# Mutating a nanobody against a Burkholderia pentapeptide repeat protein

The starting design was a 126-residue nanobody (VHH) modelled against a pentapeptide repeat-containing protein from Burkholderia pseudomallei, possibly just one domain of it.

Target: MSDLVHTALAALADTRTLTGIDLSDADLSGRDLSGCTFERVSLRGANLSAAQLDATRWLHCDLTGARLDGATR

Starting nanobody: QVQLQESGGGLVQAGGSLRLSCAASGGIRRILAMAWFRQAPGKAREFAAGISSSGGSTDYEDSVKGRFTISRDNAKNTMYLQMNSLKPEDTAVYYCAALASTEDDSEDEEEFKLYWGKGTQVTVSS

The two are predicted to dock like this:
Amino acid sequence: MSDLVHTALAALADTRTLTGIDLSDADLSGRDLSGCTFERVSLRGANLSAAQLDATRWLHCDLTGARLDGATR
Amino acid sequence: QVQLQESGGGLVQAGGSLRLSCAASGGIRRILAMAWFRQAPGKAREFAAGISSSGGSTDYEDSVKGRFTISRDNAKNTMYLQMNSLKPEDTAVYYCAALASTEDDSEDEEEFKLYWGKGTQVTVSS
């Protein structure tokens, strides 16, 4: 788990929103991201396998090459 | 230039307490979250505690839950870590980190990066 990911998750827990962050190649596997909004976030090549993504909103994000195996919607 | 200054580290006996502070300054536009990480001798740096910018959300690594309390003073861009019931295994360099944007960013293309302090040593003797 990268230091950036831990700190970003702290921000998400309060506002449920991330904006303007480069999380390329981040390991977010198995994380509960339900109800979160992502704006101008790069997740190129990120691992979102088994993540909970129910009720998420994605605005101007880049998910090219991201892994989504087993992620919820 | 963003600067994070830790203070409050030192030597304390097991069972004792310390309070760490981290002051953020230097052209900061917004802080989304701040966190404490620690690096014990011979180990990788690890997350210890994090707090959202409003202070309404906190998170703790399991080994420190119930003993450490993170808080912040939004008026001063200052974060605190109250460390109680300290154990020898808490011995580490403690680093402040802030997920922040700077005044050099435009409002439409604001970017957030993780900035680091230089660390403060905490040593817990048995």

Numbering is sequential along each chain, without an antibody scheme. All structures and all gains or losses in binding described here are computational estimates rather than measurements.

The nanobody lay along the target's N-terminal helical stretch. Its framework residues Phe37, Arg45, Phe47 and Trp116 gathered around target Asp3 and His6, with Arg45 forming a salt bridge to Asp3. CDR1 faced the middle of the stretch and CDR2 met Asp14 at the far end. CDR3 covered target Leu4, Thr7 and Ala8, then reached the strand and loop at Thr19 to Ile21, as well as Arg40. All mutations below were in the nanobody.

## Step 1: Gly50Ile, Ser54Asp and Ser57Lys

In CDR2, Gly50 grazed target Ala10, Ser54 hydrogen-bonded to Asp14, and Ser57 rested against Ala13 and Asp14. With these mutations in place, the binder was predicted to fall far below the starting design. No reliable pose emerged. An aspartate beside target Asp14 could have been repulsive, though any of the three might have been responsible.

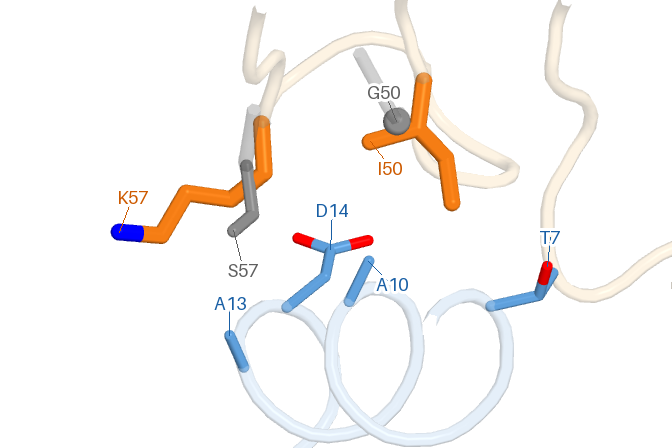
Ser57Lys and Gly50Ile near target Ala10, Ala13 and Asp14, with old side chains gray, new ones orange and target residues blue. These views use one predicted model apiece and draw its polar contacts as dashes; only those that persist from model to model count as bonds in the text.

## Step 2: Ala33Tyr, Phe112Tyr and Leu114Ile

CDR1's Ala33 touched target Thr7, Ala10 and Ala11. In CDR3, Phe112 lay against Thr19 and Ile21 and shared a backbone hydrogen bond with Gly20, while Leu114 covered Asp3, Leu4 and Thr7. Bearing these substitutions, the binder was expected to bind much less strongly. It had no convincing placement, and with three contact sites altered, none could be singled out.

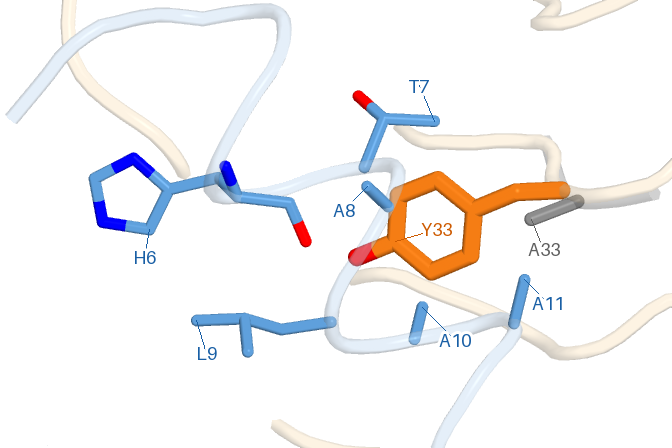
Ala33Tyr overlaid on the earlier pose, beside target His6 through Ala11.

## Step 3: Phe112Leu

Here only Phe112, the CDR3 residue against target Thr19, Gly20 and Ile21, changed. Once leucine was introduced, the nanobody became a far weaker binder in the model, without a dependable pose. Hydrophobic character alone was apparently insufficient at this site.

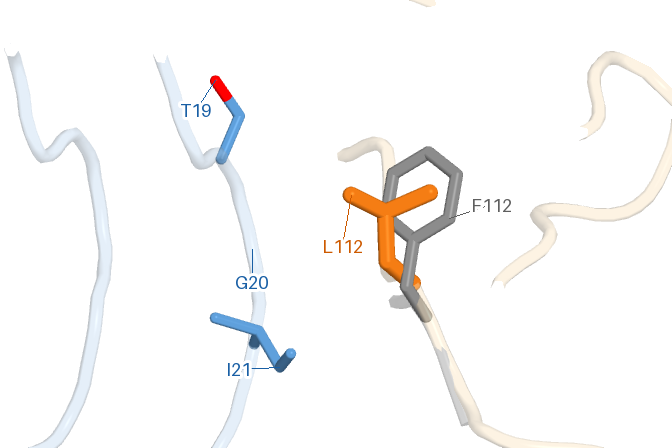
Phe112Leu beside target Thr19, Gly20 and Ile21.

## Step 4: Arg30Ile and Glu109Asp

Arg30 in CDR1 only brushed target Thr19, as Glu109 in CDR3 did Arg40. In this variant, predicted recognition of the target was poorer. Ile30 made no lasting contact and Asp109 still skimmed Arg40, differences too small to explain the loss.

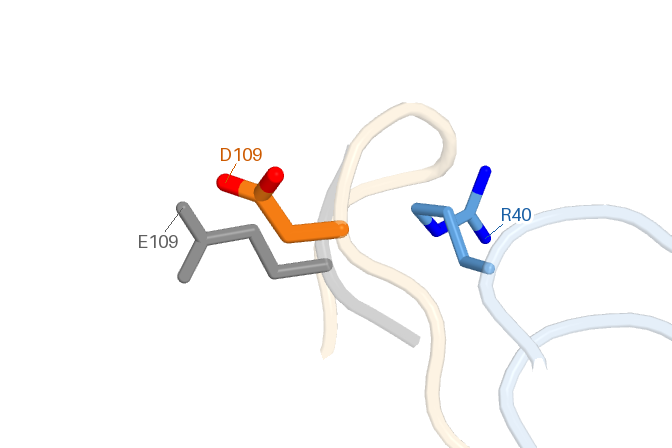
Glu109Asp beside target Arg40.

## Step 5: Glu110His and Glu111Lys

In CDR3, Glu110 made a backbone hydrogen bond to target Arg40, and Glu111 scarcely reached Gly20. Assessed computationally, the variant outperformed the starting design and became the running best.

His110 settled against target Gly20, Ile21 and Asp22, Lys111 formed a backbone-to-backbone hydrogen bond with Gly20, and Phe112 also packed against Gly20. Removing two negative charges near Asp22 may have helped CDR3 approach this loop, although the credit belonged to the pair.

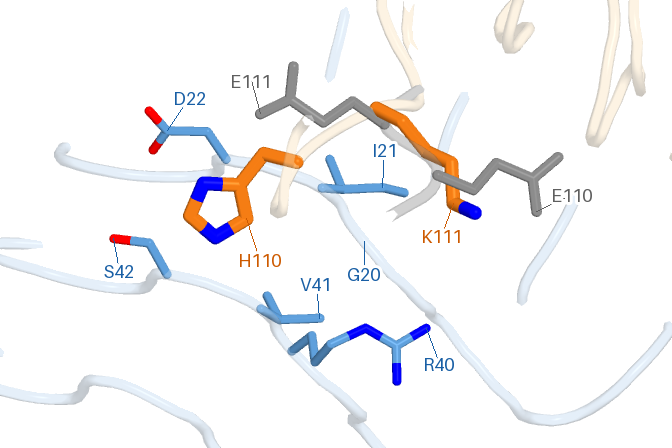
Glu110His and Glu111Lys near target Gly20 to Asp22 and Arg40, with the old binder overlaid on the new pose.

## Step 6: Ala33Leu

Ala33 now touched target Thr7 and Ala11. Leucine was computed to be highly unfavorable for binding, and no trustworthy pose remained. Its branched shape may have fitted poorly against the helix.

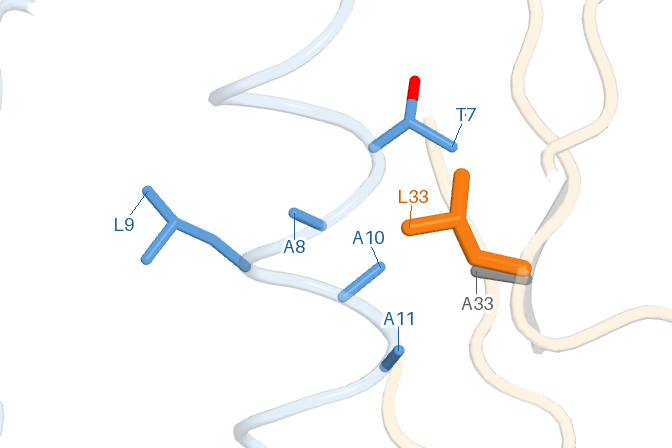
Ala33Leu overlaid on the earlier pose, beside target Thr7 through Ala11.

## Step 7: Leu32Phe, His110Asn and Lys111Ser

CDR1's Leu32 lightly touched target Ala11, Thr19 and Ile21, while His110 and Lys111 held the loop from Gly20 to Asp22. With all three replaced, the modelled binder appeared to underperform the running best badly. Its placement was uncertain, so the effect of enlarging position 32 could not be separated from the CDR3 changes.

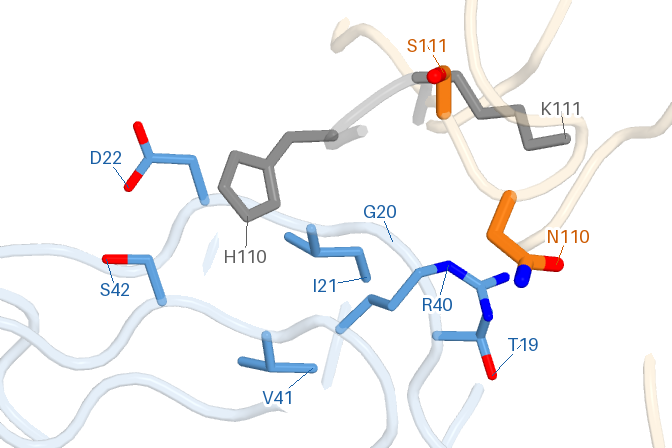
His110Asn and Lys111Ser overlaid on the earlier pose, near target Thr19 to Asp22 and Arg40.

## Step 8: Ser52Leu

Ser52 in CDR2 sat against target Asp14 and hydrogen-bonded to it. Bearing leucine, the binder was predicted to bind far less strongly and had no credible pose. Replacing a small hydrogen-bond donor with a larger hydrocarbon probably left the aspartate crowded and short of a partner.

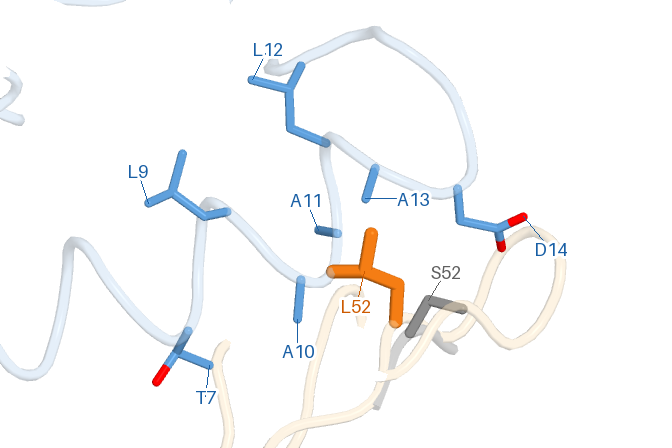
Ser52Leu overlaid on the earlier pose, near target Ala10 through Asp14.

## Step 9: Glu109Gly and Leu114Tyr

Glu109 now leaned on target Arg40, and Leu114 still covered Asp3, Leu4 and Thr7. Once both mutations were introduced, the design became a much weaker predicted binder with no settled pose. Tyrosine may have crowded the helix, or glycine may have loosened CDR3.

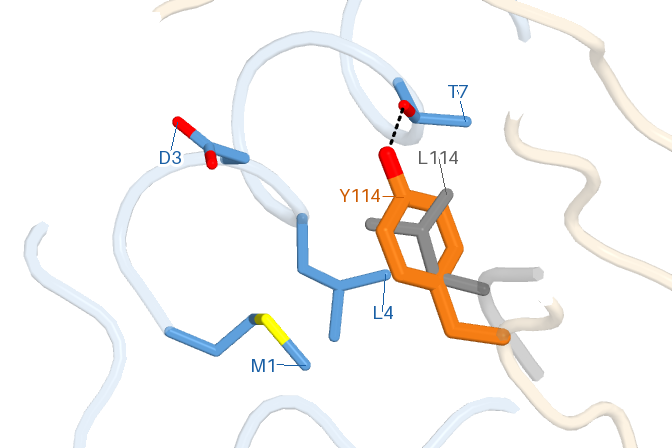
Leu114Tyr beside target Met1, Asp3, Leu4 and Thr7.

## Step 10: Ala33Tyr

Ala33, against target Thr7 and Ala11, was this time changed to tyrosine on its own. In this variant, computed recognition was better, and it became the running best.

Tyr33 covered target Thr7, Ala10 and Ala11. Framework Phe37 gained contact with Thr7, while Glu109 lost its packing on Arg40. A flat ring plausibly lay over these small helix residues better than branched leucine had. Step 2's loss therefore probably reflected its other mutations or the earlier background.

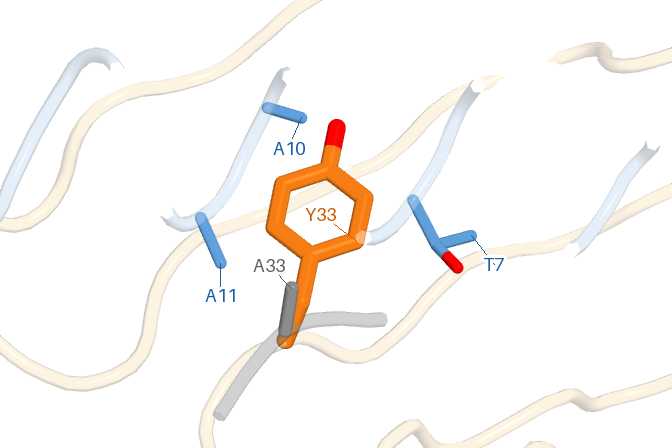
Ala33Tyr beside target Thr7, Ala10 and Ala11.

## Step 11: Phe112Thr

Phe112 lay against target Ile21 and kept its backbone bond with Gly20. Assessed in the model, the threonine variant outperformed the running best and replaced it.

Thr112 preserved both contacts and added a hydrogen bond to the backbone of target Thr19. Threonine offers a hydroxyl close to the main chain and a methyl for packing, which seemed to suit this exposed stretch of backbone. Leucine could not have supplied that extra bond.

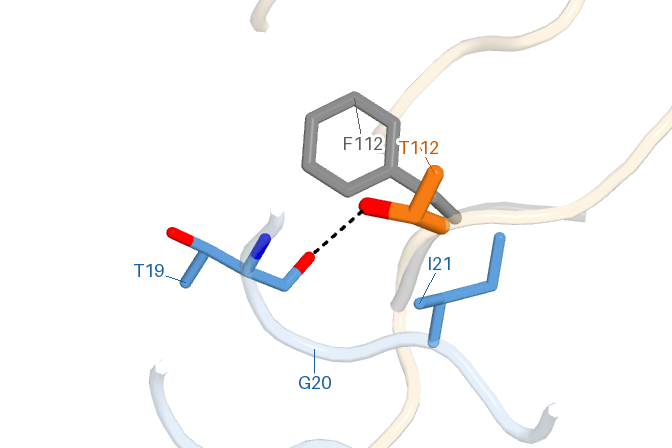
Phe112Thr beside target Thr19, Gly20 and Ile21.

## Step 12: Ser52Lys, Leu99Ser and Leu114Ser

Ser52 touched target Asp14. In CDR3, Leu99 covered Thr7 and Ala8, and Leu114 covered Asp3, Leu4 and Thr7. The combination was predicted to be strongly unfavorable for binding and gave no reliable pose. The serines likely stripped nonpolar cover from the helix, though lysine's bulk could also have hurt.

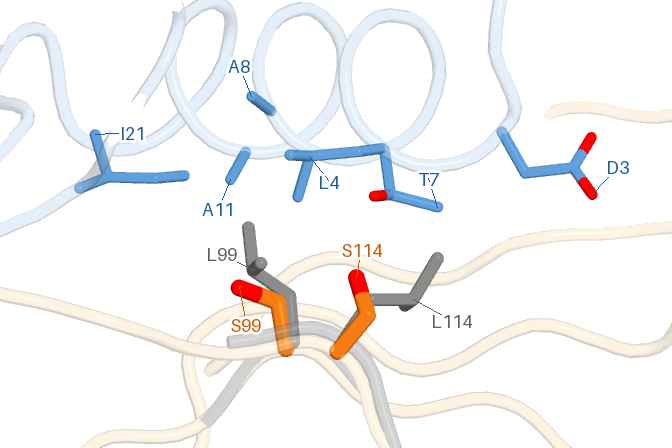
Leu99Ser and Leu114Ser overlaid on the earlier pose, near target Asp3, Leu4, Thr7 and Ala8.

## Step 13: Glu107Asp

Glu107 in CDR3 had no persistent target contact. With aspartate in place, the binder appeared to underperform the running best in the prediction. Asp107 had no stable contact either, leaving the decline unexplained.

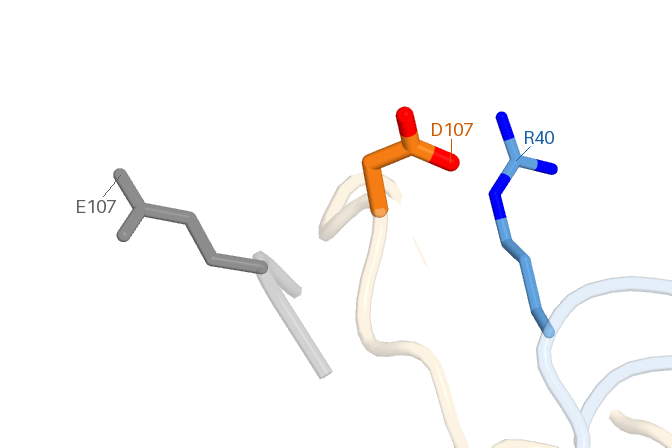
Glu107Asp and target Arg40, with the old binder overlaid on the new pose.

## Step 14: Leu32Arg and Tyr33Asn

Leu32 grazed target Ala11 and Leu18, while Tyr33 covered Thr7, Ala10 and Ala11. Bearing both substitutions, the binder was expected to bind much less strongly, and it lacked a convincing pose. Losing the ring and bringing a charge to a largely nonpolar patch were both plausible causes.

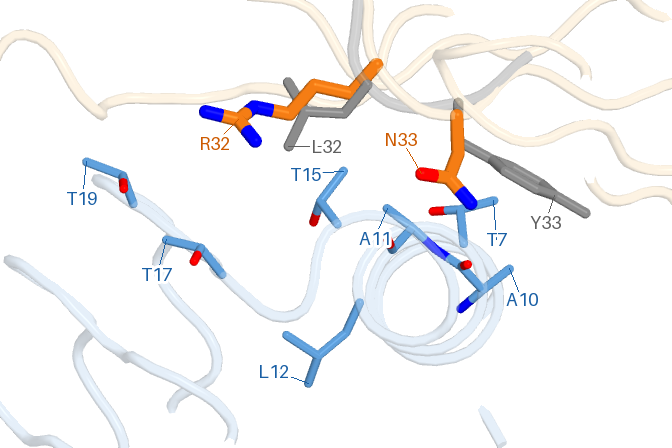
Tyr33Asn and Leu32Arg overlaid on the earlier pose, near target Thr7, Ala10, Ala11 and Thr19.

## Step 15: Leu99Tyr

Leu99 sat against target Thr7 and Ala8. Once tyrosine was introduced, the nanobody became a far weaker modelled binder that could not be placed reliably. This site may have had too little room for a ring.

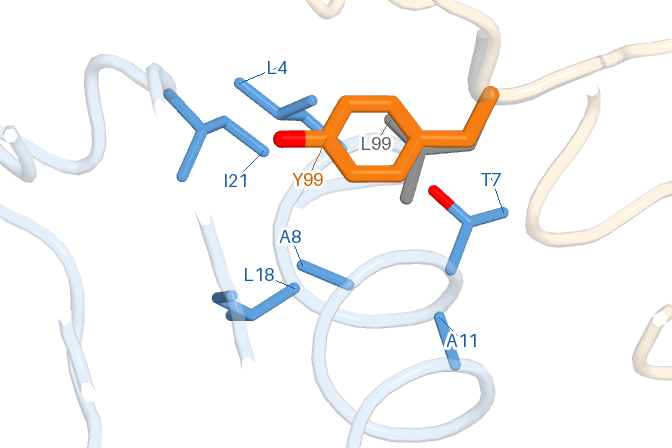
Leu99Tyr overlaid on the earlier pose, near target Leu4, Thr7, Ala8 and Ile21.

## Step 16: Ser54Lys, Glu109Arg and His110Glu

Ser54 hydrogen-bonded to target Asp14, Glu109 brushed Gly20 and Arg40, and His110 lay on Gly20 to Asp22. In this variant, predicted recognition was better, making it the running best.

Lys54 and neighboring Gly55 made backbone hydrogen bonds to target Asp14. Arg109 packed against Arg40 despite their like charges. The restored Glu110 touched Thr19 and regained its backbone bond to Arg40, while Lys111 lost its bond to Gly20. A closer CDR2 fit around Asp14 may have helped, but no mutation was tested alone.

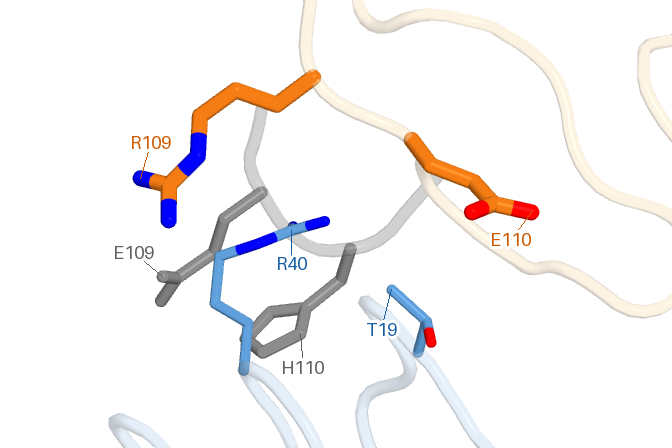
His110Glu and Glu109Arg near target Thr19 and Arg40, with the old binder overlaid on the new pose.

## Step 17: Tyr33Phe, Gly56Asn and Glu110Tyr

Tyr33 covered target Thr7 and Ala10, CDR2's Gly56 skimmed Asp14, and Glu110 engaged Thr19 and Arg40. Assessed computationally, the variant underperformed the running best.

Tyr110 spread across target Gly20 to Asp22 and Arg40 to Ser42, Arg109 bonded to the His60 backbone, and Lys111 recovered its Gly20 bond. However, Phe33 shifted to Ala10 and Ala11, Leu32 left Ala11, and both Ser52 and Lys54 lost their bonds to Asp14, which Asn56 only brushed. The broader CDR3 contact apparently did not offset the looser hold on the helix.

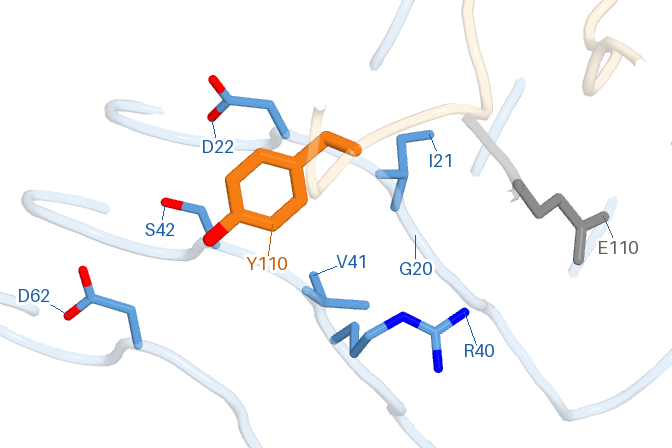
Glu110Tyr near target Gly20 to Asp22 and Arg40 to Ser42, with the old binder overlaid on the new pose.

## Step 18: Thr112Ala

Thr112 bonded to the backbones of target Thr19 and Gly20 and touched Ile21. Alanine was predicted to be very unfavorable for binding.

Ala112 kept the Gly20 and Ile21 contacts but lost the Thr19 bond, suggesting that the hydroxyl mattered. Elsewhere, Leu32 lost target Ala11, Lys54 lost its Asp14 bond, and Leu99 traded Thr7 for Ile21. A Glu110 salt bridge to Arg40 and Ser57 packing on Asp14 did not compensate.

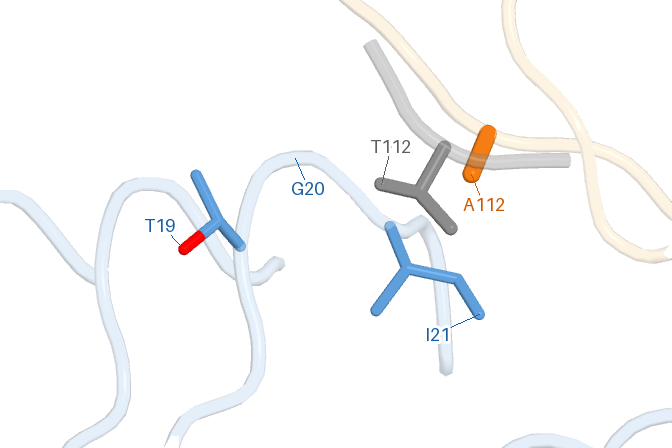
Thr112Ala beside target Thr19, Gly20 and Ile21.

## The final design

The best design overall came from step 16. It had a confidently modelled interface and far better predicted binding than the start. It carried Ala33Tyr, Ser54Lys, Glu109Arg, Glu111Lys and Phe112Thr, with position 110 back at glutamate.

Final nanobody: QVQLQESGGGLVQAGGSLRLSCAASGGIRRILYMAWFRQAPGKAREFAAGISSKGGSTDYEDSVKGRFTISRDNAKNTMYLQMNSLKPEDTAVYYCAALASTEDDSEDREKTKLYWGKGTQVTVSS

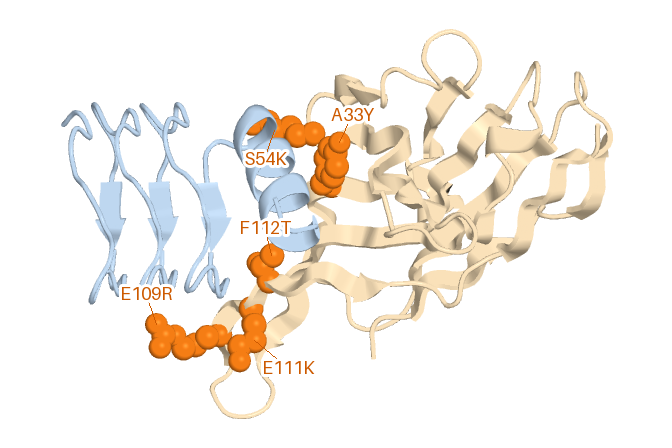
The final complex, with the target pale blue, the binder pale orange and side chains that differ from the start as orange spheres.

## What this target wants from a binder

The predictions favored close cover of the target's helical stretch, with tyrosine at binder position 33 over Thr7 and Ala10, and leucines at 32, 99 and 114. The evidence at 32 and 114 came only from combined mutations. Framework Phe37, Arg45, Phe47 and Trp116 held the end around target Asp3 and His6, but were never varied.

Elsewhere, the models favored well-placed hydrogen bonds. Target Asp14 suited a small donor at binder position 52 and backbone bonds from 54 and 55. Target Thr19 to Ile21 suited threonine at 112. Positions 109 to 111 accepted different charges, so simple charge matching to target Arg40 was a poor guide.

The predictions argued against leucine at 33 or 52, tyrosine at 99, leucine or alanine at 112, and extra CDR3 contact gained at the expense of the bonds to target Asp14.